The target is a blue (type 1) copper domain-containing protein from Alphaproteobacteria.

Target sequence: MTLNFTRRHTLMSAAAALLLLAGRADAHDMTAMQTAQAAAAPVVANAVKIDNFSFQPAAIVVKPGTTVTWTNADDIPHTVTEADRTFKSPPLDTDDKWSHTFTEPGEYHYFCSLHSKMVGTVIVKP

Starting binder sequence: DEEIDEFTREQYQPYRARYREWRRRNRPSPEEELEFRYRWRFELARRLYREFGPRPLVEYYYYLFLPRYLRWLRRRQ

Backbone model:
């Protein structure tokens, strides 16, 4: 029973089963988080919190010369790794901080190299 | 590894809820927080090993957790 609950096959259960899993809906939480991150408008900010396997905000806008600071609030290590590897943090343990200064305009898509579904974006606009 | 990542996220949710409630109620010292977190890290390691064998612990999770714990133990001696 417990093993079947943790497997992806429980996601294919009938609609009534999905309602029963609402209080334990890990798959729903993942989908809602991923959907919210993908749909969220960019925010003017220079700080990103890493919390519950997500970058918050998922997308930020800064001017050239801005230093952005990531703080890991999870008790799981995470990284900040740009898709083309132009910047890469060391593993950030709980409460660790890492900063990077963005000088060139552009869109910088990054992810956690330990948890590749965790994605974020820094948009640098003059 | 997507299957390992999803399992870890699933195991983390009950712990995250329990940690946040415990911290709110008890206002722990930094050392009490570290002890609570280390108990979780060992429990997660045990669950990862049971579900996937030793590989996730060696390459991704156990290796990343252990150095900080060993430093914490040395401070107790």
């Amino acid at each position: 029973m417990t093993l079947n609950f943790t497997r992806r096959h429980t996601l294919m259960s009938a609609a009534a089963a999905l309602l029963l899993l609402a209080g334990r809906a890990d798959a729903h939480d993942m989908t809602a988080m991923q959907t919210a991150q993908a749909a969220a408008a960019p925010v003017v900010a220079n700080a990103v919190k890493i919390d519950n396997f997500s970058f918050q905000p998922a997308a930020i806008v800064v001017k050239p010369g801005t230093t952005v600071t990531w703080t890991n609030a999870d008790d799981i290590p995470h990284t900040v790794t740009e898709a083309d590897r132009t910047f890469k943090s060391p593993p950030l343990d709980t409460d660790d901080k890492w900063s990077h200064t963005f000088t060139e305009p552009g869109e910088y898509h990054y992810f956690c190299s330990l948890h590749s579904k965790m994605v974020g974006t820094v948009i640098v606009k003059p | 590894d997507e299957e390992i990542d999803e399992f870890t996220r699933e195991q983390y949710q009950p712990y995250r809820a329990r940690y946040r409630e415990w911290r709110r109620r008890n206002r722990p010292s930094p050392e009490e927080e570290l002890e609570f977190r280390y108990r979780w890290r060992f429990e997660l390691a045990r669950r990862l090993y049971r579900e996937f064998g030793p590989r996730p612990l060696v390459e991704y999770y156990y290796y990343l957790f252990l150095p900080r714990y060993l430093r914490w133990l040395r401070r107790r001696q």

Every structure and outcome below comes from computation, and none has been measured in an experiment.

## Round 1: Three glutamates

The first baseline is the starting design, and the swaps are Glu6→Arg/Glu10→Arg/Glu59→Leu. None of these binder glutamates, in helices 1 and 3, touches the target consistently. Against the baseline, predicted binding is about equivalent, so the swaps are dropped.

The replacements also stay out of contact, which probably explains why so much added positive charge matters so little. The pose shifts, pairing the binder's Arg20 with the target's Asp51, without a net benefit.

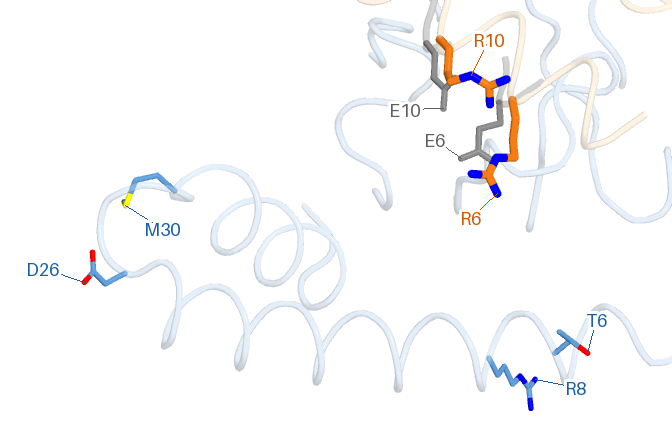
Glu6→Arg/Glu10→Arg, with old side chains in gray, new ones in orange, and the target's Thr6, Arg8, Asp26 and Met30 in blue. Only one of the repeated predictions is pictured each time, with dashes for its possible hydrogen bonds; the text follows the consensus of the predictions, so the two can differ.

## Round 2: Polar contacts on two helices

In Glu2→Tyr/Asp5→Asn/Gln13→Arg/Arg37→Val, all four original residues meet the target. Glu2 forms a salt bridge with its Lys117, Asp5 rests against its His115, and Gln13 hydrogen-bonds to its Asn52. Arg37, in helix 2, lies against the target's Asp75 and Thr94 and pairs with Asp95. With these swaps, the binder's hold is predicted to loosen drastically, and the baseline stays.

No reliable pose emerges. Tyrosine and valine cannot form salt bridges, a plausible cost, but no single swap can be blamed.

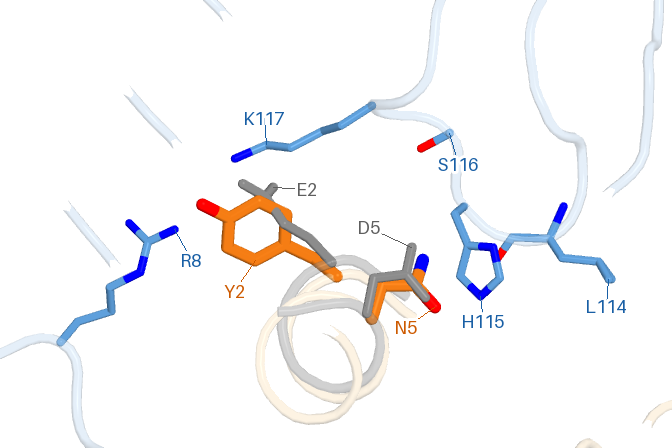
Asp5→Asn/Glu2→Tyr laid onto the baseline's pose, with the target's His115, Ser116 and Lys117.

## Round 3: Three phenylalanines

Next comes Trp22→Phe/Trp40→Phe/Arg68→Phe. The binder's Trp22 has no lasting contact, while Trp40 leans on the target's Asp75. Arg68, in helix 3, forms a salt bridge with the target's Asp93 and a hydrogen bond to the Thr94 backbone. Relative to the baseline, predicted binding deteriorates, and the swaps are discarded.

In a shifted pose, Phe40 meets the target's Ile76, and Phe68 touches Asp93 without the polar bonds. The binder's Arg37 also loses its bridge to the target's Asp95. Either the smaller ring at 40 or the lost polar bonds could contribute.

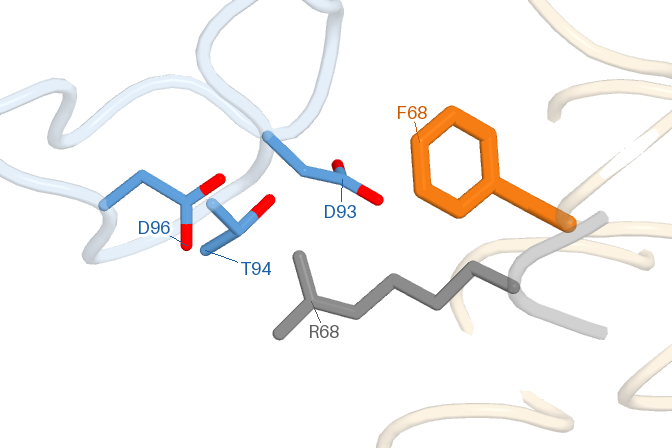
Arg68→Phe with the target's Asp93, Thr94 and Asp96.

## Round 4: Positions 22 and 68

Trp22→Phe/Arg68→Met replaces the same noncontacting tryptophan and the arginine that bonds to the target's Asp93 and Thr94. The prediction is a probable improvement, and this becomes the baseline.

Neither new residue holds a contact, but the binder resettles. Its Tyr19 now lies against the target's Asp75 and Thr94, and its Arg23 takes over from Arg37 in pairing with Asp95. The gain may come from this repositioning. Arg68's salt bridge is evidently dispensable, which casts suspicion on Trp40→Phe or Phe68 in round 3.

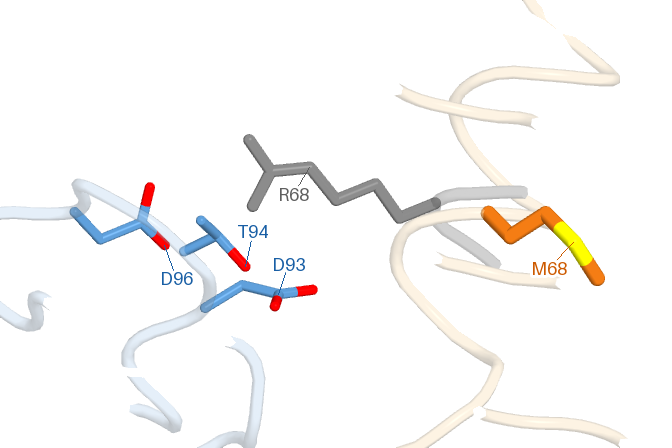
Arg68→Met with the target's Asp93, Thr94 and Asp96.

## Round 5: Along helix 1

Asp5→Leu/Arg9→Leu/Arg23→Ile makes three charged binder residues hydrophobic. Asp5 touches the target's His115 and hydrogen-bonds to its Ser116 backbone, Arg9 lies against its Phe53, and Arg23 pairs with its Asp95. Applied to the baseline, the set strongly disfavors predicted binding and is rejected.

The binder has no dependable placement. Aliphatic side chains can supply neither the hydrogen bond nor the salt bridge, and leucine may cover an aromatic ring less well than the long arginine does.

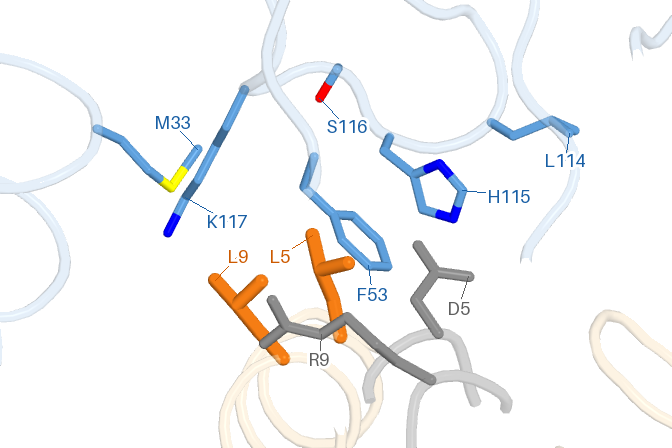
Asp5→Leu/Arg9→Leu with target residues including Phe53, His115 and Ser116.

## Round 6: Across all three helices

The swaps are Thr8→Gln/Gln13→Thr/Arg37→Ile/Tyr63→Ile. On the target, Thr8 touches Phe53, Gln13 bonds to Asn52, and Tyr63 covers Pro77, Pro91 and Leu114. Arg37 now bridges to the target's Asp75 and Asp93 and hydrogen-bonds to Thr94. The prediction flags a large affinity loss, so the baseline stands.

The pose is too uncertain to read. Isoleucine at 37 would leave an acidic patch without one of its positive partners, though the other swaps may share the cost.

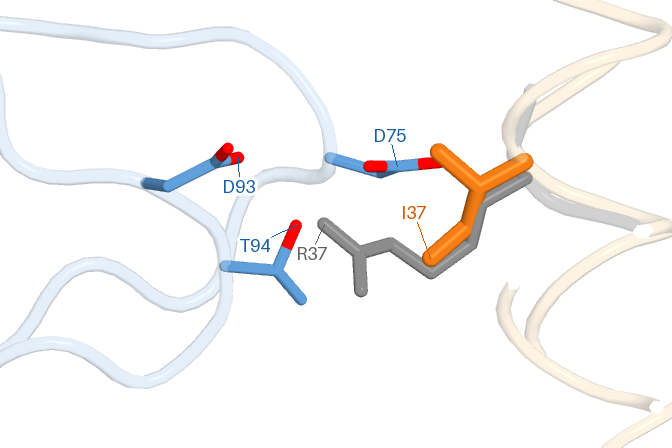
Arg37→Ile laid onto the baseline's pose, with the target's Asp75, Asp93 and Thr94.

## Round 7: Positions 12 and 37

Tyr12→Met/Arg37→Phe alters two well-connected binder residues. Tyr12 nestles among the target's Phe53, Asp74, Asp75 and Ile76, hydrogen-bonding to Asp74 and the Asp75 backbone. Arg37 engages the target's Asp75, Asp93 and Thr94. Compared with the baseline, predicted binding is far weaker, and neither swap is kept.

No convincing complex forms. Methionine lacks tyrosine's ring and hydroxyl, and phenylalanine lacks arginine's charge, so both probably suit these acidic loops poorly.

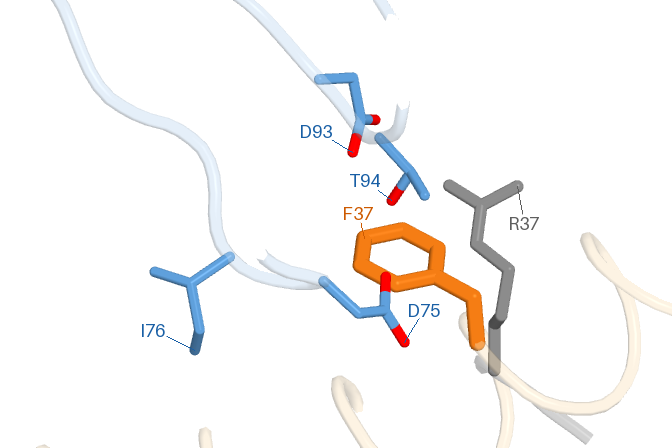
Arg37→Phe laid onto the baseline's pose, with the target's Asp75, Ile76, Asp93 and Thr94.

## Round 8: Positions 20, 30 and 68

In Arg20→Glu/Pro30→Ala/Met68→Phe, the binder's Arg20 only grazes the target's Asp51, while Pro30 and Met68 have no regular partner. With these swaps present, the hold on the target is expected to stay about the same, and the baseline is retained.

None of the new residues engages the target, although the binder's Arg41 gains contact with the target's Asp75. Reversing a charge seems tolerable when its contact is marginal. Phe68 also does no evident harm here, making Trp40→Phe the likelier problem in round 3.

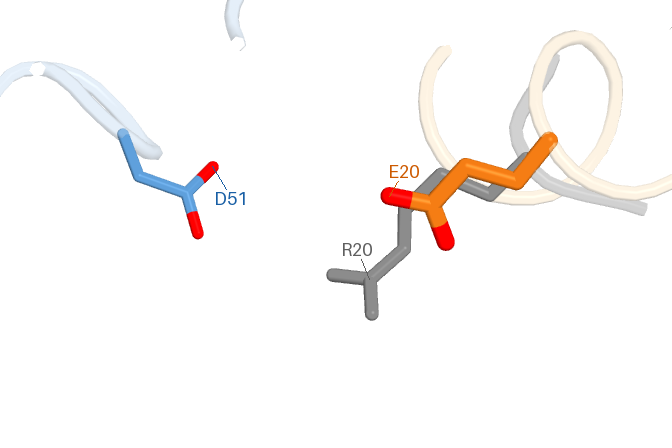
Arg20→Glu with the target's Asp51.

## Round 9: Positions 5, 12 and 63

The binder receives Asp5→Glu/Tyr12→Asp/Tyr63→Arg. Asp5 meets the target's His115 and Ser116, Tyr12 bonds to its Asp74 and Asp75, and Tyr63 covers its Pro77, Pro91 and Leu114. Modelled binding deteriorates sharply, leaving the baseline in place.

There is no trustworthy pose to inspect. Aspartate at 12 would face two like charges, and arginine at 63 would bring charge to a nonpolar patch. Either mismatch could account for the result.

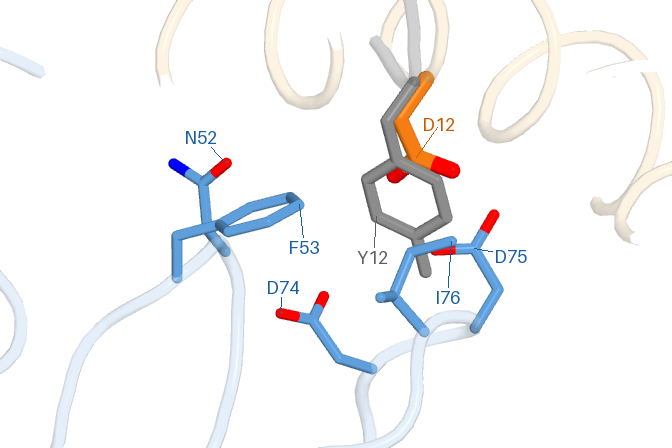
Tyr12→Asp with the target's Asn52, Phe53, Asp74, Asp75 and Ile76.

## Round 10: Positions 8, 31 and 68

Of the binder residues changed in Thr8→Val/Glu31→Asp/Met68→Phe, only Thr8 has a steady partner, the target's Phe53. The prediction is a probable wash, and the baseline is unchanged.

Val8 keeps that contact, as suits a side chain shaped much like threonine. Asp31 stays clear of the target. Phe68 brushes the target's Asp93, while the binder's Pro67 loses its packing there.

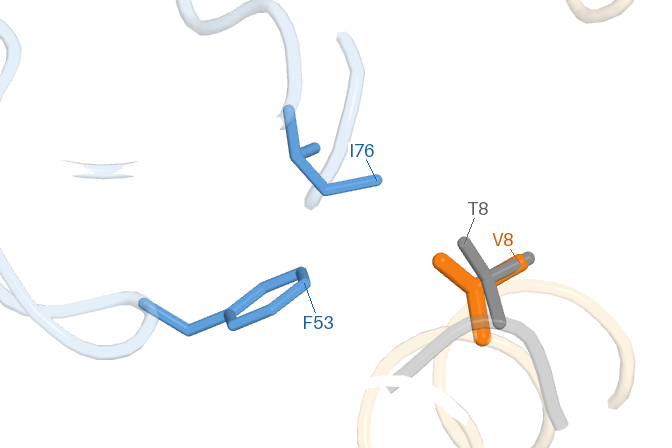
Thr8→Val with the target's Phe53 and Ile76.

## Round 11: Positions 31, 60 and 68

In Glu31→Asp/Tyr60→Ile/Met68→Phe, the binder's Tyr60 rests against the target's His115 and hydrogen-bonds to it, while the other two lack steady contacts. Applied to the baseline, the combination favors predicted binding, and all three swaps are carried forward.

None of the replacements holds a contact itself. Instead, the binder's Tyr62 takes over the target's Pro91 and Leu114 from Tyr63, which moves to Ile76 as Tyr12 leaves it. Because the other two swaps appeared in the neutral round 10, Ile60 is the likeliest cause, perhaps by letting helix 3 repack, though it is never tested alone.

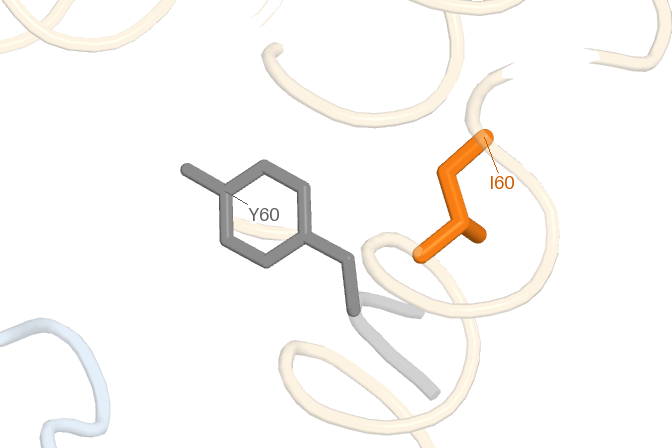
Tyr60→Ile, with the old binder laid onto the new pose and no target residue near enough to draw.

## Round 12: Three arginines and a tyrosine

The set is Arg9→Leu/Tyr12→Glu/Arg23→Gln/Arg41→Ile. On the target, Arg9 touches Phe53, Tyr12 bonds to Asp74 and Asp75, and Arg23 pairs with Asp95. Arg41, in helix 2, bridges to the target's Asp75 and Asp93 and hydrogen-bonds to Thr94. A large affinity loss is predicted, and the swaps are set aside.

The binder finds no settled position. Removing three positive charges and adding a negative one probably works against such an acidic site.

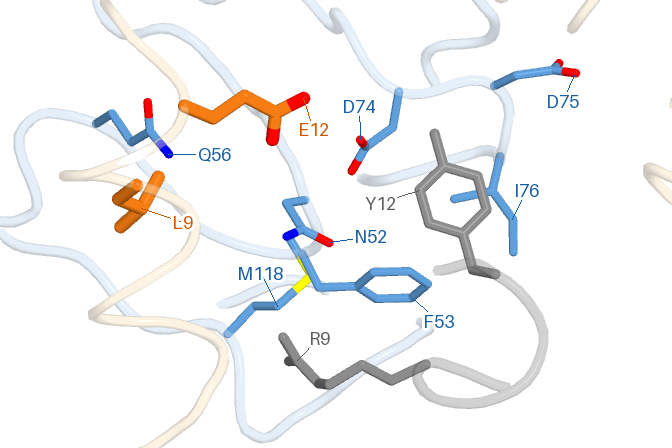
Tyr12→Glu/Arg9→Leu laid onto the baseline's pose, with target residues including Phe53, Asp74 and Asp75.

## Round 13: Positions 20, 62 and 67

With Arg20→Glu/Tyr62→Ile/Pro67→Ala, the binder gives up Tyr62's packing on the target's Pro91 and Leu114, along with the faint contacts of Arg20 with Asp51 and Pro67 with Asp93. Against the baseline, predicted binding is stronger, making this the new baseline.

The new side chains have no steady partners, but the pose changes. The binder's Tyr12 and Trp40 reach the target's Ile76, and Arg16 hydrogen-bonds to its Asn52. Lost are the Arg23 salt bridge, Asp5's hydrogen bond and Tyr19's contact with the target's Asp75. Replacing proline with alanine may regularize helix 3, although the swaps' separate effects are unknown.

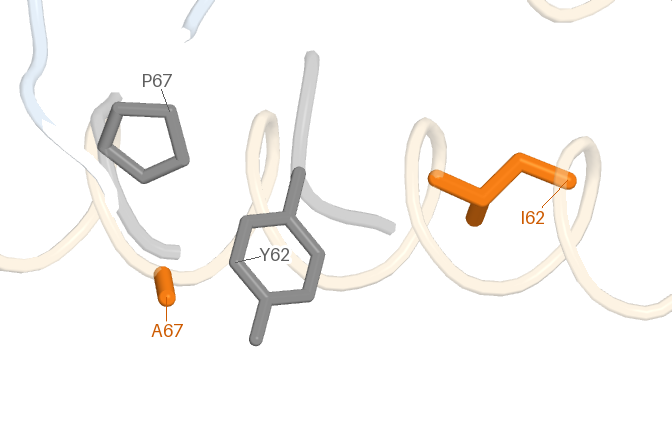
Tyr62→Ile/Pro67→Ala, with the old binder laid onto the new pose and no target residue near enough to draw.

## Round 14: Positions 8, 26 and 30

Thr8→Val/Asn26→Gln/Pro30→Ala changes the binder threonine that now touches the target's Phe53 and Ile76, plus two residues without lasting contacts. The hold on the target is expected to remain much as it is, so the baseline stays.

Despite a shift in pose, Val8 keeps both partners, and Gln26 and Ala30 gain none. Position 8 appears to need a compact shape more than a hydroxyl.

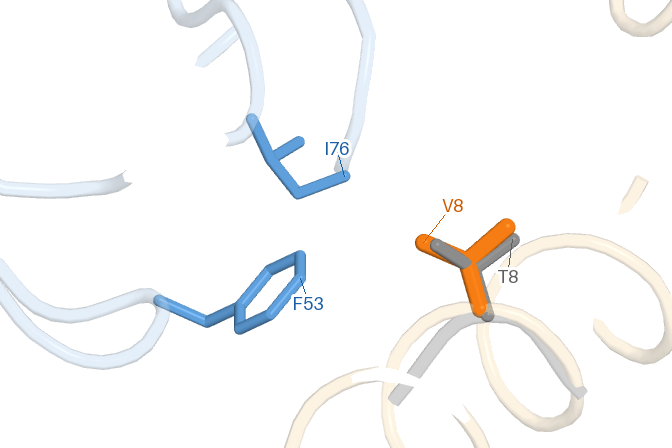
Thr8→Val, with the old binder laid onto the new pose, beside the target's Phe53 and Ile76.

## Round 15: Helices 2 and 3

The swaps are Arg41→Val/Leu44→Tyr/Leu64→Phe/Arg71→Phe. Arg41 bonds to the target's Asp93, Thr94 and Asp75 backbone, and Arg71 bridges to its Asp93 and Asp96. Leu44 skims the target's Ile76, while Leu64 sits on its Pro77 and Pro91. Relative to the baseline, computed binding falls steeply, and nothing is kept.

No credible pose results. The target's Asp93 would lose both arginine partners, and the larger rings at 44 and 64 may crowd the interface.

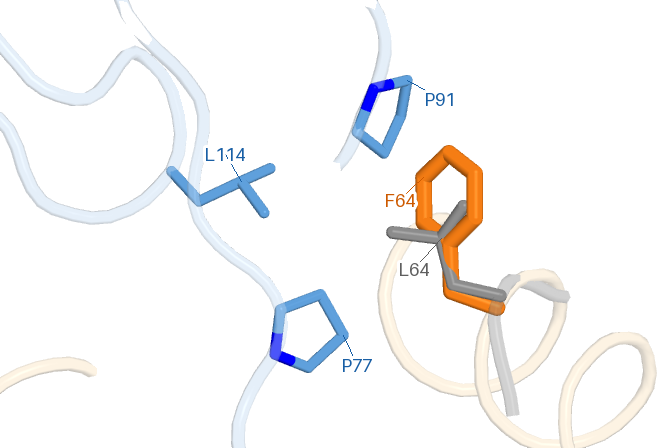
Leu64→Phe laid onto the baseline's pose, with the target's Pro77, Pro91 and Leu114.

## Round 16: Positions 2, 15 and 41

In Glu2→Ile/Tyr15→Gln/Arg41→Phe, Glu2 pairs with the target's Lys117, Tyr15 packs and hydrogen-bonds against its Asp75, and Arg41 links its Asp75, Asp93 and Thr94. The prediction is a severe impairment, so the baseline remains.

Ile2 hardly reaches the target's Lys117, Gln15 loses contact, and Phe41 merely rests on Asp75. The binder's Tyr38 gains a hydrogen bond to the target's Asp93, but Arg16 loses its own to Asn52. The remaining packing apparently cannot make up for the missing polar bonds.

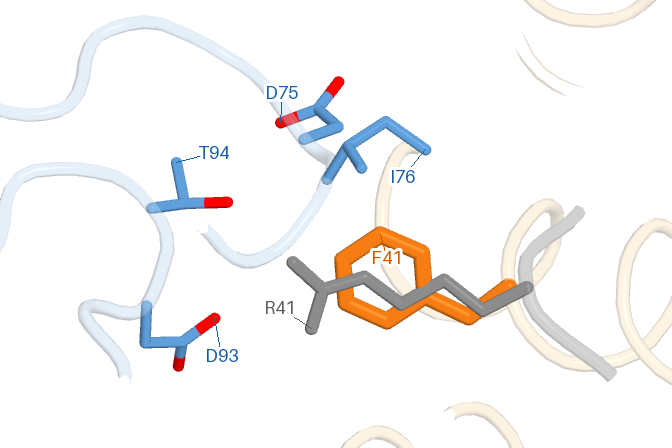
Arg41→Phe with the target's Asp75, Ile76, Asp93 and Thr94.

## Round 17: Helices 1 and 2

Thr8→Val/Pro14→Glu/Tyr38→His/Arg47→Lys comes next. Thr8 touches the target's Phe53 and Ile76, Tyr38 just reaches its Asp93, and Pro14 and Arg47 have no steady partner. Applied to the baseline, the set favors predicted binding and is adopted.

Val8 retains only the target's Phe53, and the other replacements make no lasting contact. The binder's Asp5 leaves the target's His115, and Arg16 loses its bridge to Asp51 and its packing on Asn52. These contacts do not explain the gain. Val8 featured in two neutral rounds, so the cause may lie elsewhere, perhaps in removing a proline from helix 1.

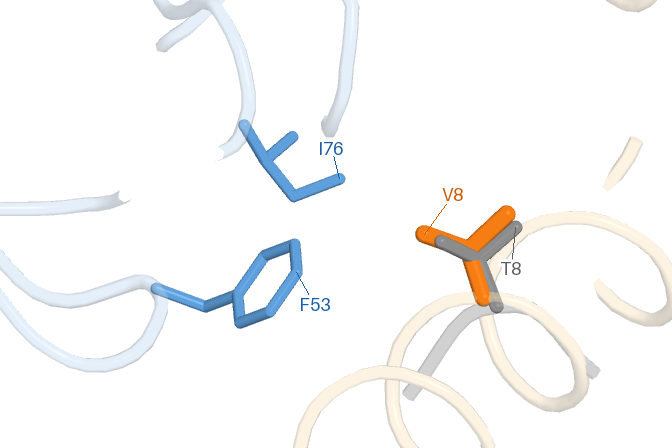
Thr8→Val, with the old binder laid onto the new pose, beside the target's Phe53 and Ile76.

## Round 18: Positions 12, 37 and 57

In Tyr12→Val/Arg37→Tyr/Leu57→Val, Tyr12 is packed and hydrogen-bonded among the target's Phe53, Asp74, Asp75 and Ile76. Arg37 pairs with the target's Asp75 and touches Thr94, while Leu57 grazes Leu114. The prediction flags a large affinity loss, and the baseline is kept.

The placement is again unreliable. Valine probably cannot fill Tyr12's space and has no hydroxyl, while tyrosine at 37 offers no positive charge.

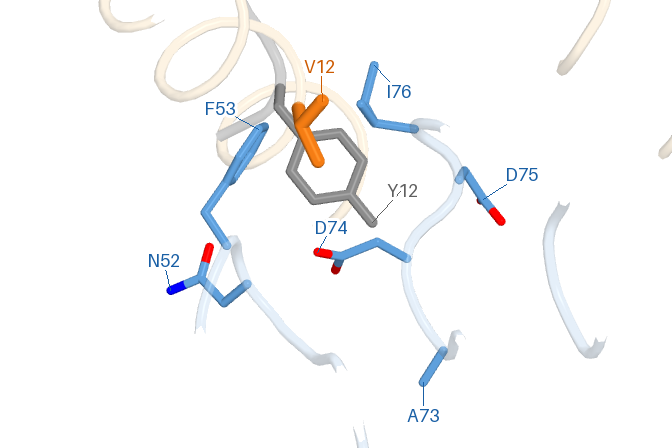
Tyr12→Val laid onto the baseline's pose, with target residues including Phe53, Asp74, Asp75 and Ile76.

## What the predictions favor

The best design is that of round 17, which also carries the swaps from rounds 4, 11 and 13. Its modelled interface is confident, and its predicted binding is far better than the starting design's.

Final binder sequence: DEEIDEFVREQYQEYRARYEEFRRRNRPSPDEELEFRHRWRFELARKLYREFGPRPLVEIYIYLFLAFYLRWLRRRQ

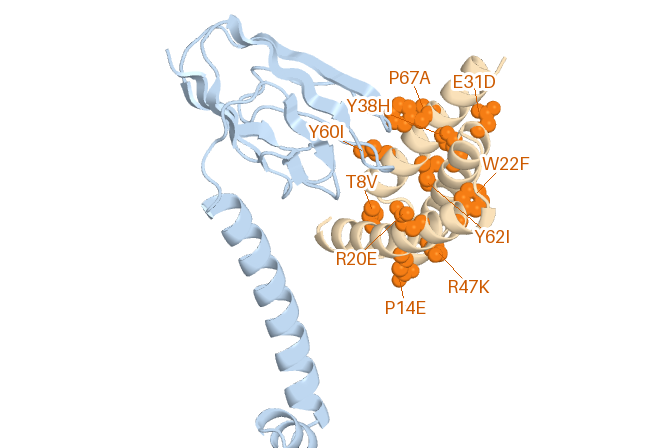
The final complex, with the target in pale blue, the binder in pale orange and side chains that differ from the start as orange spheres.

The predictions favor positive charges and hydrogen-bond donors facing the target's acidic loops. The binder's Tyr12 fits a ring against the target's Phe53 and Ile76 while bonding to Asp74 and Asp75, and Tyr15 also bonds to Asp75. The binder's Arg37, Arg41 and Arg71 together engage the target's Asp75, Asp93, Thr94 and Asp96. Every variant replacing Tyr12, Arg37 or Arg41 fares far worse, though always with other swaps alongside.

The neighboring nonpolar surface suits hydrophobic side chains. The binder's Leu64, Phe65 and Phe68 cover the target's Pro77, Pro91, Leu92 and Leu114 between them. Trp40 meets the target's Ile76, and Arg9 and a compact Val8 meet its Phe53. Polar partners complete the interface: the binder's Glu2 for the target's Lys117, Gln13 and Arg16 for Asn52, and Tyr61 for His115.

The predictions argue against acidic residues at binder position 12 and against trading the arginines at 37 and 41 for uncharged side chains. The gains come with those residues intact and with swaps that make little direct contact when introduced, including the removal of helical prolines at 14 and 67, which may help the binder seat its existing contacts better.